A binder for CutA, the divalent-cation tolerance protein of Synechococcales, faced a problem of mixed chemistry. The site, formed by helices and adjoining loops, set leucine, isoleucine and alanine among glutamine, serine and arginine. Covering nonpolar groups releases water and favors association, but covering polar groups carries a cost unless their hydrogen bonds are replaced.

Target sequence: MPMSTDLSLVLTTEADQSKAEALAEQLITGRLAACVTLMPVQSCYRWQGEIERSQEVQLIIKTSPQRLEQLLASLEAIHSYDTPEILHLAARAGAAYGAWALDALSSDDSSSDPAERPGSEHQAG

Starting binder sequence: SEREEQMEITRDDINFYRRMIALTQRDIAEAAGAGDAKAERHYRKRLSKLQTLLREAIAEYERLLQ

Folding the sequences together gives this model.
Amino acid sequence: MPMSTDLSLVLTTEADQSKAEALAEQLITGRLAACVTLMPVQSCYRWQGEIERSQEVQLIIKTSPQRLEQLLASLEAIHSYDTPEILHLAARAGAAYGAWALDALSSDDSSSDPAERPGSEHQAG
Amino acid sequence: SEREEQMEITRDDINFYRRMIALTQRDIAEAAGAGDAKAERHYRKRLSKLQTLLREAIAEYERLLQ
């Protein structure tokens, strides 16, 4: 059976790319997230009796189960919306990505020098 | 150990909340300088939440030291 690592995924949205990038950077810097994926989206929802459509940026935040509670509290405190979308899911990561993610969340600065990030960046080139 | 891991996480949280407080104080000053009372109220509310979270994280860290 393949080895796997437990991660937590948190879904939230921000109003625009600038806000989403600022939030992602703070979460990664604070080791509340190993990786944050940003996706421009259109949201459709009922508001005040009408169906509304908004352009937003979806954040997919990857963290450890041990950091989840504080991540959720932090998002509630620093999110730009008063009632933000905050959803979380348990996830199992493949061994290599999971090991990278847990290492990225570790605060051992003296030895860490990741040469390469996982993700789609390698395919752009 | 599990205790040492939790202390590391809590220390990271303390550092994170201090950074976010500093950034929020800059946002308050900027909003006040621009005369944007609504933005200033928004950021002061955020500051209050962050100060509570920081206080709780510090208390948890001290508890873990014992």

All structures and outcomes here were computed from models of the interface, so every statement about binding is a prediction rather than a measurement.

The binder, a 66-residue miniprotein, met the target with two helices. Its first helix laid Phe16, Tyr17 and Met20 across the site, while Arg46, Lys49, Leu50 and Leu53 of the second lay along the target's Ala73, Ala77 and Ile78. Each step changed two binder residues in the template, the best design up to that point, and was compared with it.

Step 1 combined p.Met20Gln and p.Arg46Gln. Met20 had packed against target Gln26 and Ile78, and Arg46 had both lain on Ile78 and hydrogen-bonded to its backbone. The pair was predicted to destabilize the complex. Gln20 hydrogen-bonded to Gln26 but left Ile78, Gln46 kept only the packing, and binder Asp12 lost its salt bridge to target Arg31. Poorer nonpolar cover for Ile78 may have contributed.

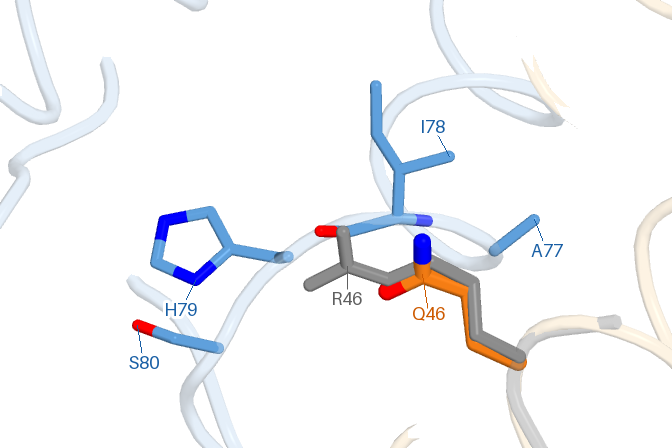
The change p.Arg46Gln beside target Ala77, Ile78, His79 and Ser80, with the old side chain gray, the new one orange and target residues blue. Dashes in these pictures mark polar contacts in a single prediction; the text goes by what most predictions agree on, which may be fewer bonds.

In step 2, p.Arg46Gln was paired with p.Ala57Met, farther along the second helix, where alanine had made no steady contact. This variant was predicted to bind worse. Met57 reached target Gln70, but Gln46 again lacked the backbone bond, and binder Ile9 and Asp13 lost their contacts with target Arg67 and Gln70, respectively. The added contact apparently did not offset these losses.

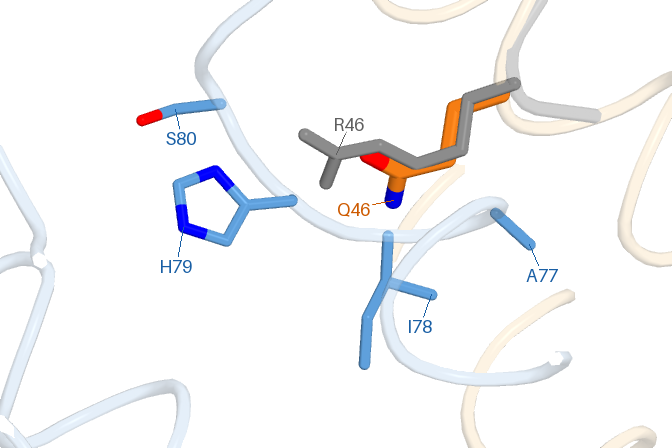
The change p.Arg46Gln near target Ala77, Ile78 and His79.

Step 3 introduced p.Glu5Ala and p.Arg46Lys. Glu5 had only grazed target Gln66, whereas Arg46 held Ile78. The result was a predicted loss. Ala5 made no steady contact, Lys46 traded Ile78 for a hydrogen bond to the backbone of target His79, and binder His42 bonded to target Asp82. Preserving the positive charge had not preserved the packing on Ile78, which may have mattered more.

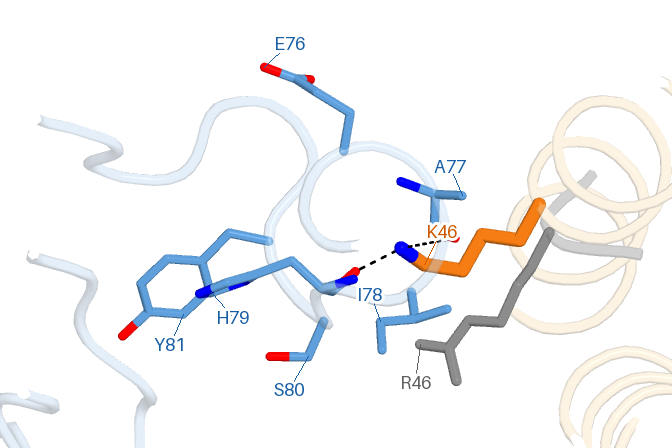
The change p.Arg46Lys with target residues Glu76 through Tyr81.

Step 4 made p.Glu8His and p.Phe16Ser in the first helix. Glu8 had hydrogen-bonded to target Ser107, and Phe16 had rested among target Gln26, Gly30, Leu32 and Ser74. Predicted affinity was essentially unchanged, and the template stayed. The binder shifted: His8 made no steady contact, while Ser16 touched Leu32 and hydrogen-bonded to the Gly30 backbone and to target Arg67. Binder Asp13 gained a salt bridge to Arg67, although Asp12 and Tyr17 lost their polar links. The new pose seemed to compensate for the missing ring.

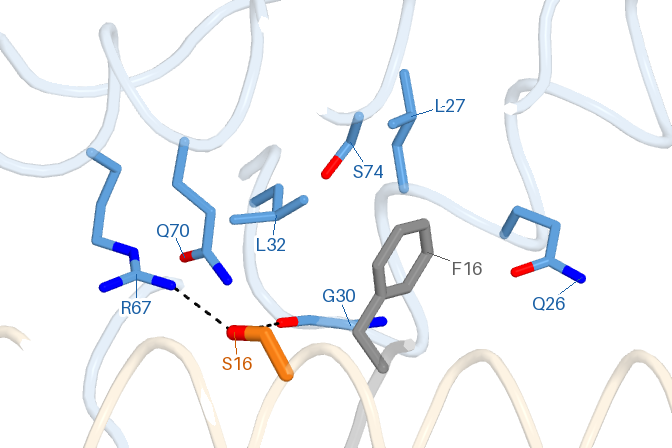
The change p.Phe16Ser among target Gln26, Gly30, Leu32, Arg67 and Ser74.

Step 5 joined p.Ile9Glu to p.Leu53Phe. Ile9 had leaned on target Gln66 and Arg67, and Leu53 on target Ala73. Together the changes were computed to be unfavorable. Despite its complementary charge, Glu9 scarcely met Arg67, which formed a salt bridge with binder Asp13 instead. Phe53 lay on target Ala77 in place of Ala73. Either loss of aliphatic packing could have been responsible.

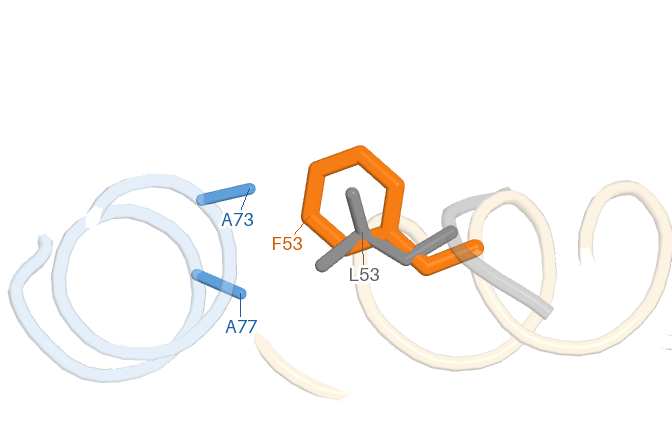
The change p.Leu53Phe opposite target Ala73 and Ala77.

Step 6 tested p.Met20Gln with p.Ile28Val. Met20 spanned target Gln26 and Ile78, while Ile28 had no steady target contact. The combination was expected to reduce affinity. Gln20 only brushed the two residues, and Val28 remained clear of the target. An effect of valine on the helix could not be excluded, but the simpler inference was that methionine's flexible, nonpolar chain suited Ile78 better than an amide did.

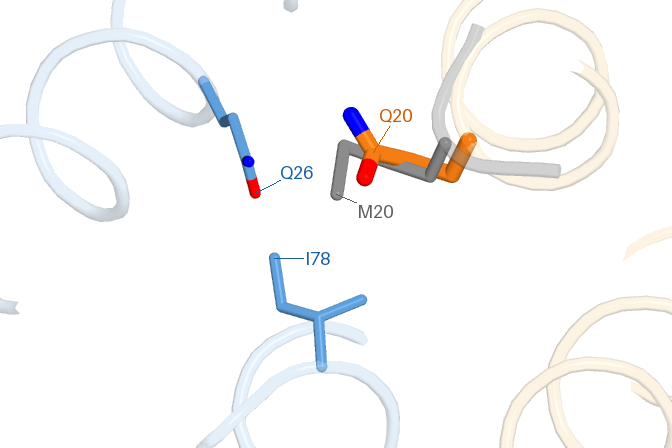
The change p.Met20Gln beside target Gln26 and Ile78.

Step 7 brought in p.Phe16Ile and p.Leu23Val. Phe16 sat between the target's Leu32 and Ser74, also touching Gln26 and Gly30; Leu23 only skirted Gln26. The variant was predicted to bind far worse. It could not be placed reliably on the target, so no new contacts could be read. Both replacements branch at the beta carbon, which is less suited to a helix and may have disturbed the fit.

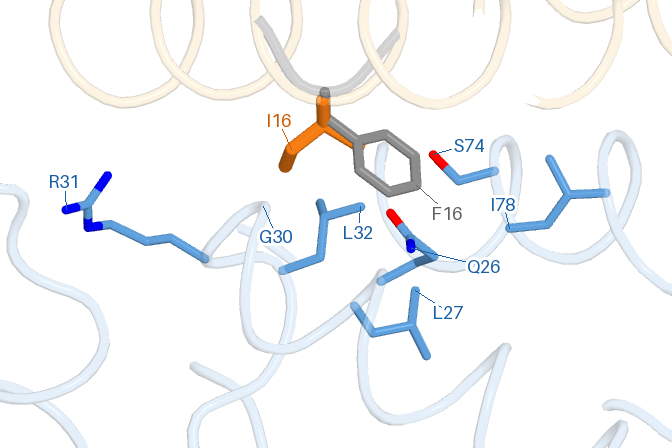
The change p.Phe16Ile, with the variant laid onto the earlier pose, near target Gln26, Leu27, Gly30 and Leu32.

Step 8 consisted of p.Asp13Phe and p.Tyr17Phe, one helical turn apart. Asp13 had touched target Gln70, and the Tyr17 hydroxyl had bonded to target Ser74. A large gain was predicted, and this design became the template. Phe13 packed against target Leu32, Arg67, Gln70 and Leu71, while Phe17 rested on Ser74. Binder Phe16 exchanged target Gly30 for Leu27, and His42 met target Ser80. The ring at position 13 probably mattered most, since it could cover both leucines and the methylene groups of arginine and glutamine, but the changes were not tested singly.

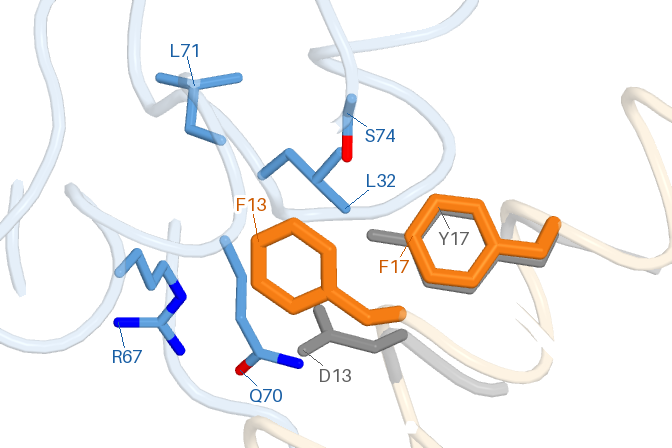
The changes p.Asp13Phe and p.Tyr17Phe against target Leu32, Arg67, Gln70, Leu71 and Ser74.

Step 9 applied p.Asp12Phe and p.Phe16Ile to the new template. Asp12 had formed a salt bridge with target Arg31, and Phe16 had contacted target Gln26, Leu27, Leu32 and Ile78. These changes were predicted to destabilize the complex severely. No dependable pose emerged to explain why. The recurrence with Ile16 suggested that hydrophobicity without the right shape was insufficient, although removing the salt bridge may have added to the loss.

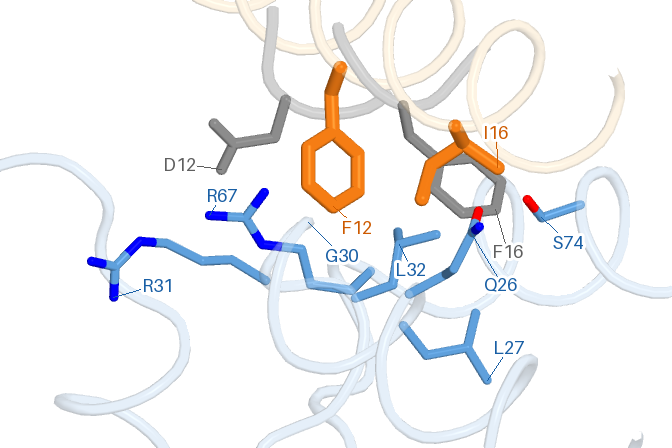
The changes p.Phe16Ile and p.Asp12Phe near target Leu27, Arg31, Leu32 and Arg67.

In step 10, the changes were p.Glu8Leu and p.Ile9Pro. Glu8 had bonded to target Ser107 while lying near the like-charged Asp108, and Ile9 had packed on target Arg67. Affinity was expected to fall sharply. Leu8 touched target Ser106, Pro9 still met Arg67, and binder Asp12 gained a salt bridge to that arginine. These contacts hardly explained so large a loss. Proline, which lacks the backbone NH needed for helical hydrogen bonding, may have distorted the first helix.

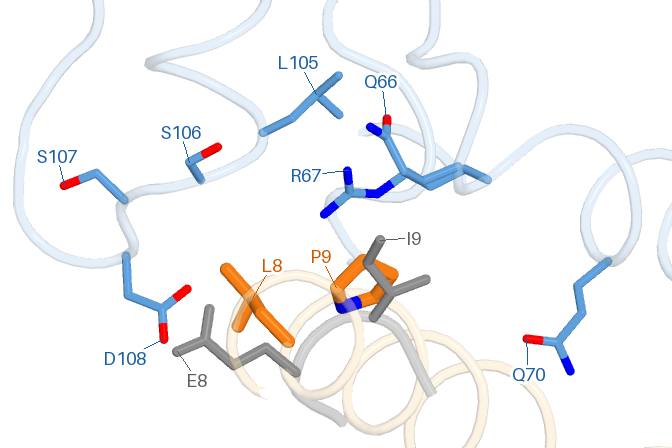
The changes p.Glu8Leu and p.Ile9Pro near target Arg67, Ser106, Ser107 and Asp108.

Step 11 coupled p.Ile9Tyr with p.Leu23Ala, replacing one residue that lay on target Arg67 and another that had minimal contact with target Gln26. The pair was computed to be unfavorable. Tyr9 reached both Gln66 and Arg67 of the target, while Ala23 had no steady partner. Broader contact at position 9 had brought no net benefit, and the contacts left the cause unclear.

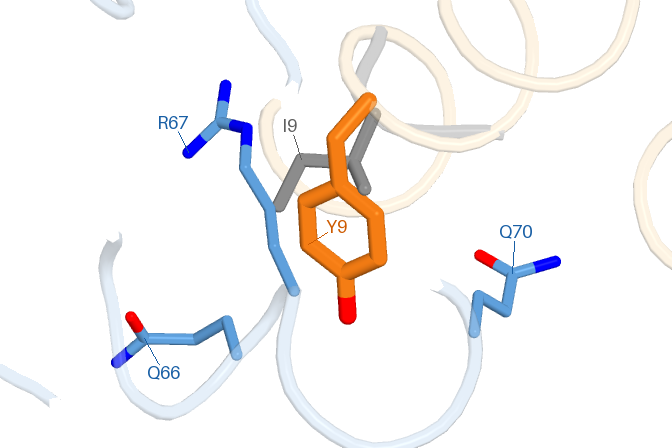
The change p.Ile9Tyr beside target Gln66, Arg67 and Gln70.

Step 12 used p.Arg19Glu and p.Arg46Met. Arg19 had hydrogen-bonded to target Gln26, and Arg46 had both bonded to and packed on target Ile78. The variant was predicted to bind about as well as the template, which was retained. Glu19 made no steady contact, and Met46 kept only the packing. Neither hydrogen bond therefore seemed indispensable here. Methionine may have stood in for the aliphatic stem of arginine more effectively than glutamine or lysine had.

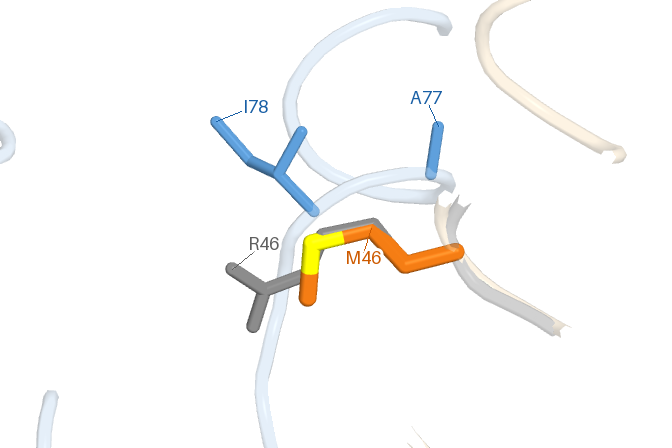
The change p.Arg46Met near target Ala77 and Ile78, with the old binder laid onto the new pose.

Step 13 made p.Phe13Leu and p.Phe16Tyr. Phe13 had covered target Leu32, Arg67, Gln70 and Leu71, with Phe16 alongside on Gln26, Leu27, Leu32 and Ile78. A loss of affinity was predicted. Leu13 retained only Leu32 and Gln70. Tyr16 left Ile78 but added Gly30 and a hydrogen bond to target Ser74, and binder Asp12 bonded to target Ser107. The extra polar links apparently failed to repay the reduced nonpolar coverage.

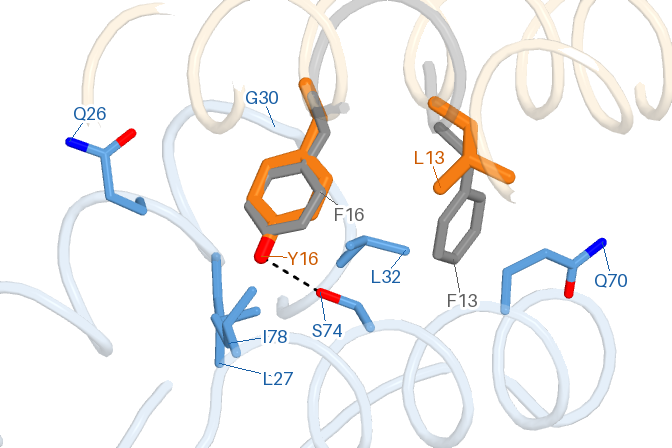
The changes p.Phe16Tyr and p.Phe13Leu among target Leu27, Leu32, Gln70, Ser74 and Ile78.

Step 14 combined p.Phe17Tyr with p.Ala57Met. Phe17 had rested on target Ser74, and Ala57 had come just within reach of target Gln70. The pair was expected to enhance affinity, and the design became the template. Tyr17 kept the packing and hydrogen-bonded to both Gln70 and Ser74, while Met57 packed on Gln70; binder His42 left target Ser80. Satisfying the glutamine's amide while covering its side chain plausibly explained the gain, though neither change could be credited alone. Met57 had also appeared in the predicted loss of step 2, where its partner and template differed.

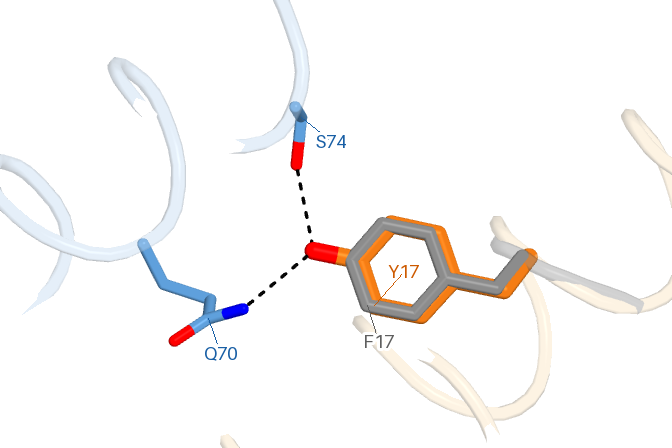
The change p.Phe17Tyr beside target Gln70 and Ser74.

Step 15 introduced p.Glu8Arg and p.Leu53Lys. In this template Glu8 only skimmed target Ser107, while Leu53 lay on target Ala73. The variant was predicted to bind much worse. Arg8 found no steady partner, and Lys53 made only glancing contact with target Gln70, Ala73 and Ala77. The likely difficulty was the exchange of close nonpolar packing for a charge facing alanines, although Arg8 may have shared the cost.

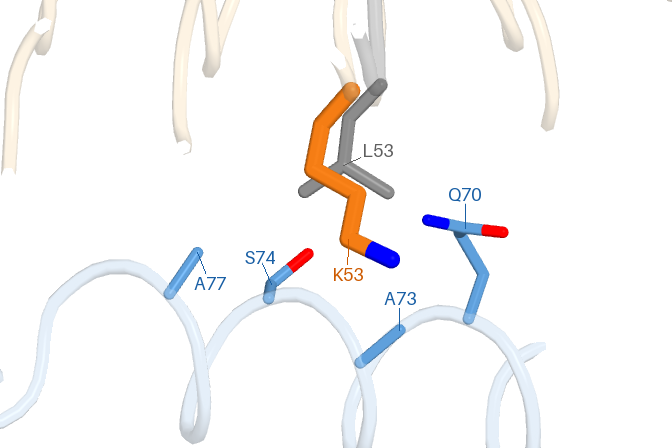
The change p.Leu53Lys opposite target Gln70, Ala73, Ser74 and Ala77.

Step 16 paired p.Phe13Asn with p.Arg55Ala. Phe13 filled the patch around target Leu32 and Leu71, whereas Arg55 had no steady target contact. The outcome was a predicted loss. Asn13 touched only target Gln70, and Ala55 stayed off the interface. Binder Phe16 traded target Leu27 for Gly30, and Arg19 met target Thr29. A small polar side chain probably left the leucines poorly covered.

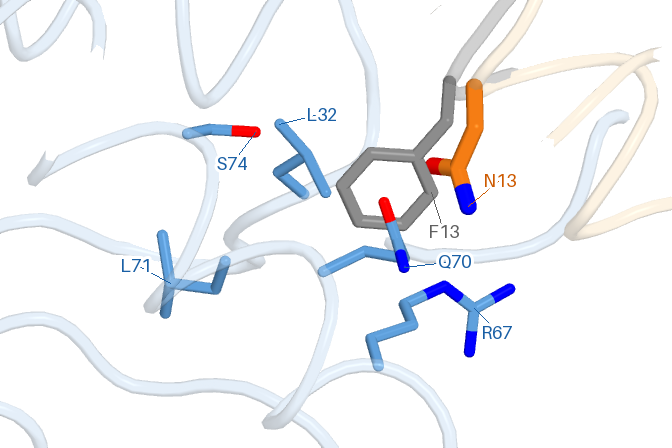
The change p.Phe13Asn among target Leu32, Arg67, Gln70 and Leu71.

Step 17 tested p.Phe13Val and p.Arg46Met, replacing the ring over the target's Leu32, Arg67, Gln70 and Leu71 and the arginine on its Ile78. The changes were computed to be strongly unfavorable. Val13 reached only Gln70, Met46 packed on Ile78 without the backbone bond, and binder Tyr17 lost its bond to Gln70. Binder Ile9 and Phe16 added contacts, seemingly to little effect. Since Met46 had been tolerated in step 12, the short, beta-branched valine was the likelier cause.

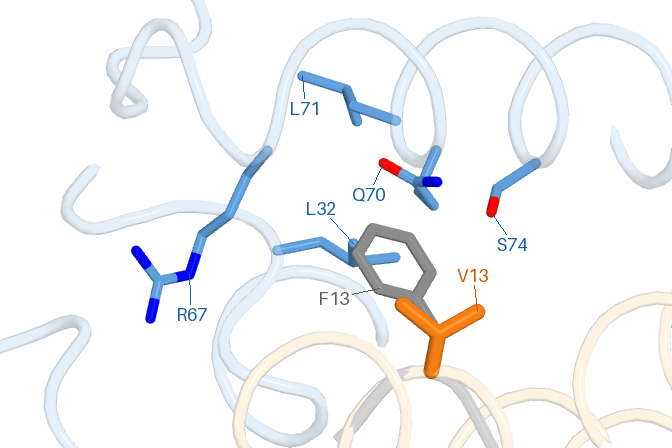
The change p.Phe13Val among target Leu32, Arg67, Gln70 and Leu71.

The best design overall came from step 14. It was predicted to bind far better than the starting binder, through a confidently modeled interface. Because Tyr17 had been restored, it differed from the start only by p.Asp13Phe and p.Ala57Met.

Final binder sequence: SEREEQMEITRDFINFYRRMIALTQRDIAEAAGAGDAKAERHYRKRLSKLQTLLREMIAEYERLLQ

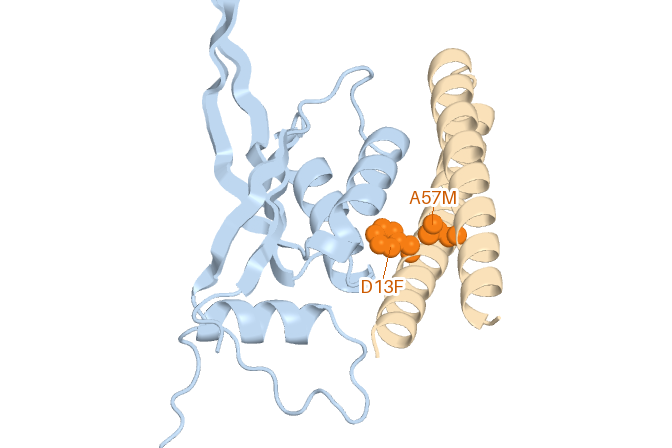
The whole final complex, with the target pale blue, the binder pale orange and side chains that differ from the start as orange spheres.

The predictions favored an aromatic core on the binder's first helix. Position 13 did best with phenylalanine spread across target Leu32, Arg67, Gln70 and Leu71, and position 16 with phenylalanine on target Gln26, Leu27 and Leu32, although a serine variant held level in a shifted pose. Tyrosine at 17 supplied hydrogen bonds to target Gln70 and Ser74, and was favored together with Met57 packing on Gln70.

Around that core, the models preferred aliphatic cover: Ile9 on target Arg67, Leu53 on Ala73, the Lys49 side chain on Ala77, and Met20 and Leu50 on Ile78, though positions 49 and 50 were never varied. Position 46 appeared to need a long chain that also lay on Ile78, whether arginine or methionine. With the caution that every change was tested in a pair, the predictions argued against smaller residues at 13, isoleucine at 16, proline at 9, glutamine at 20 or 46, and lysine at 46 or 53, and against giving up nonpolar packing for an extra hydrogen bond.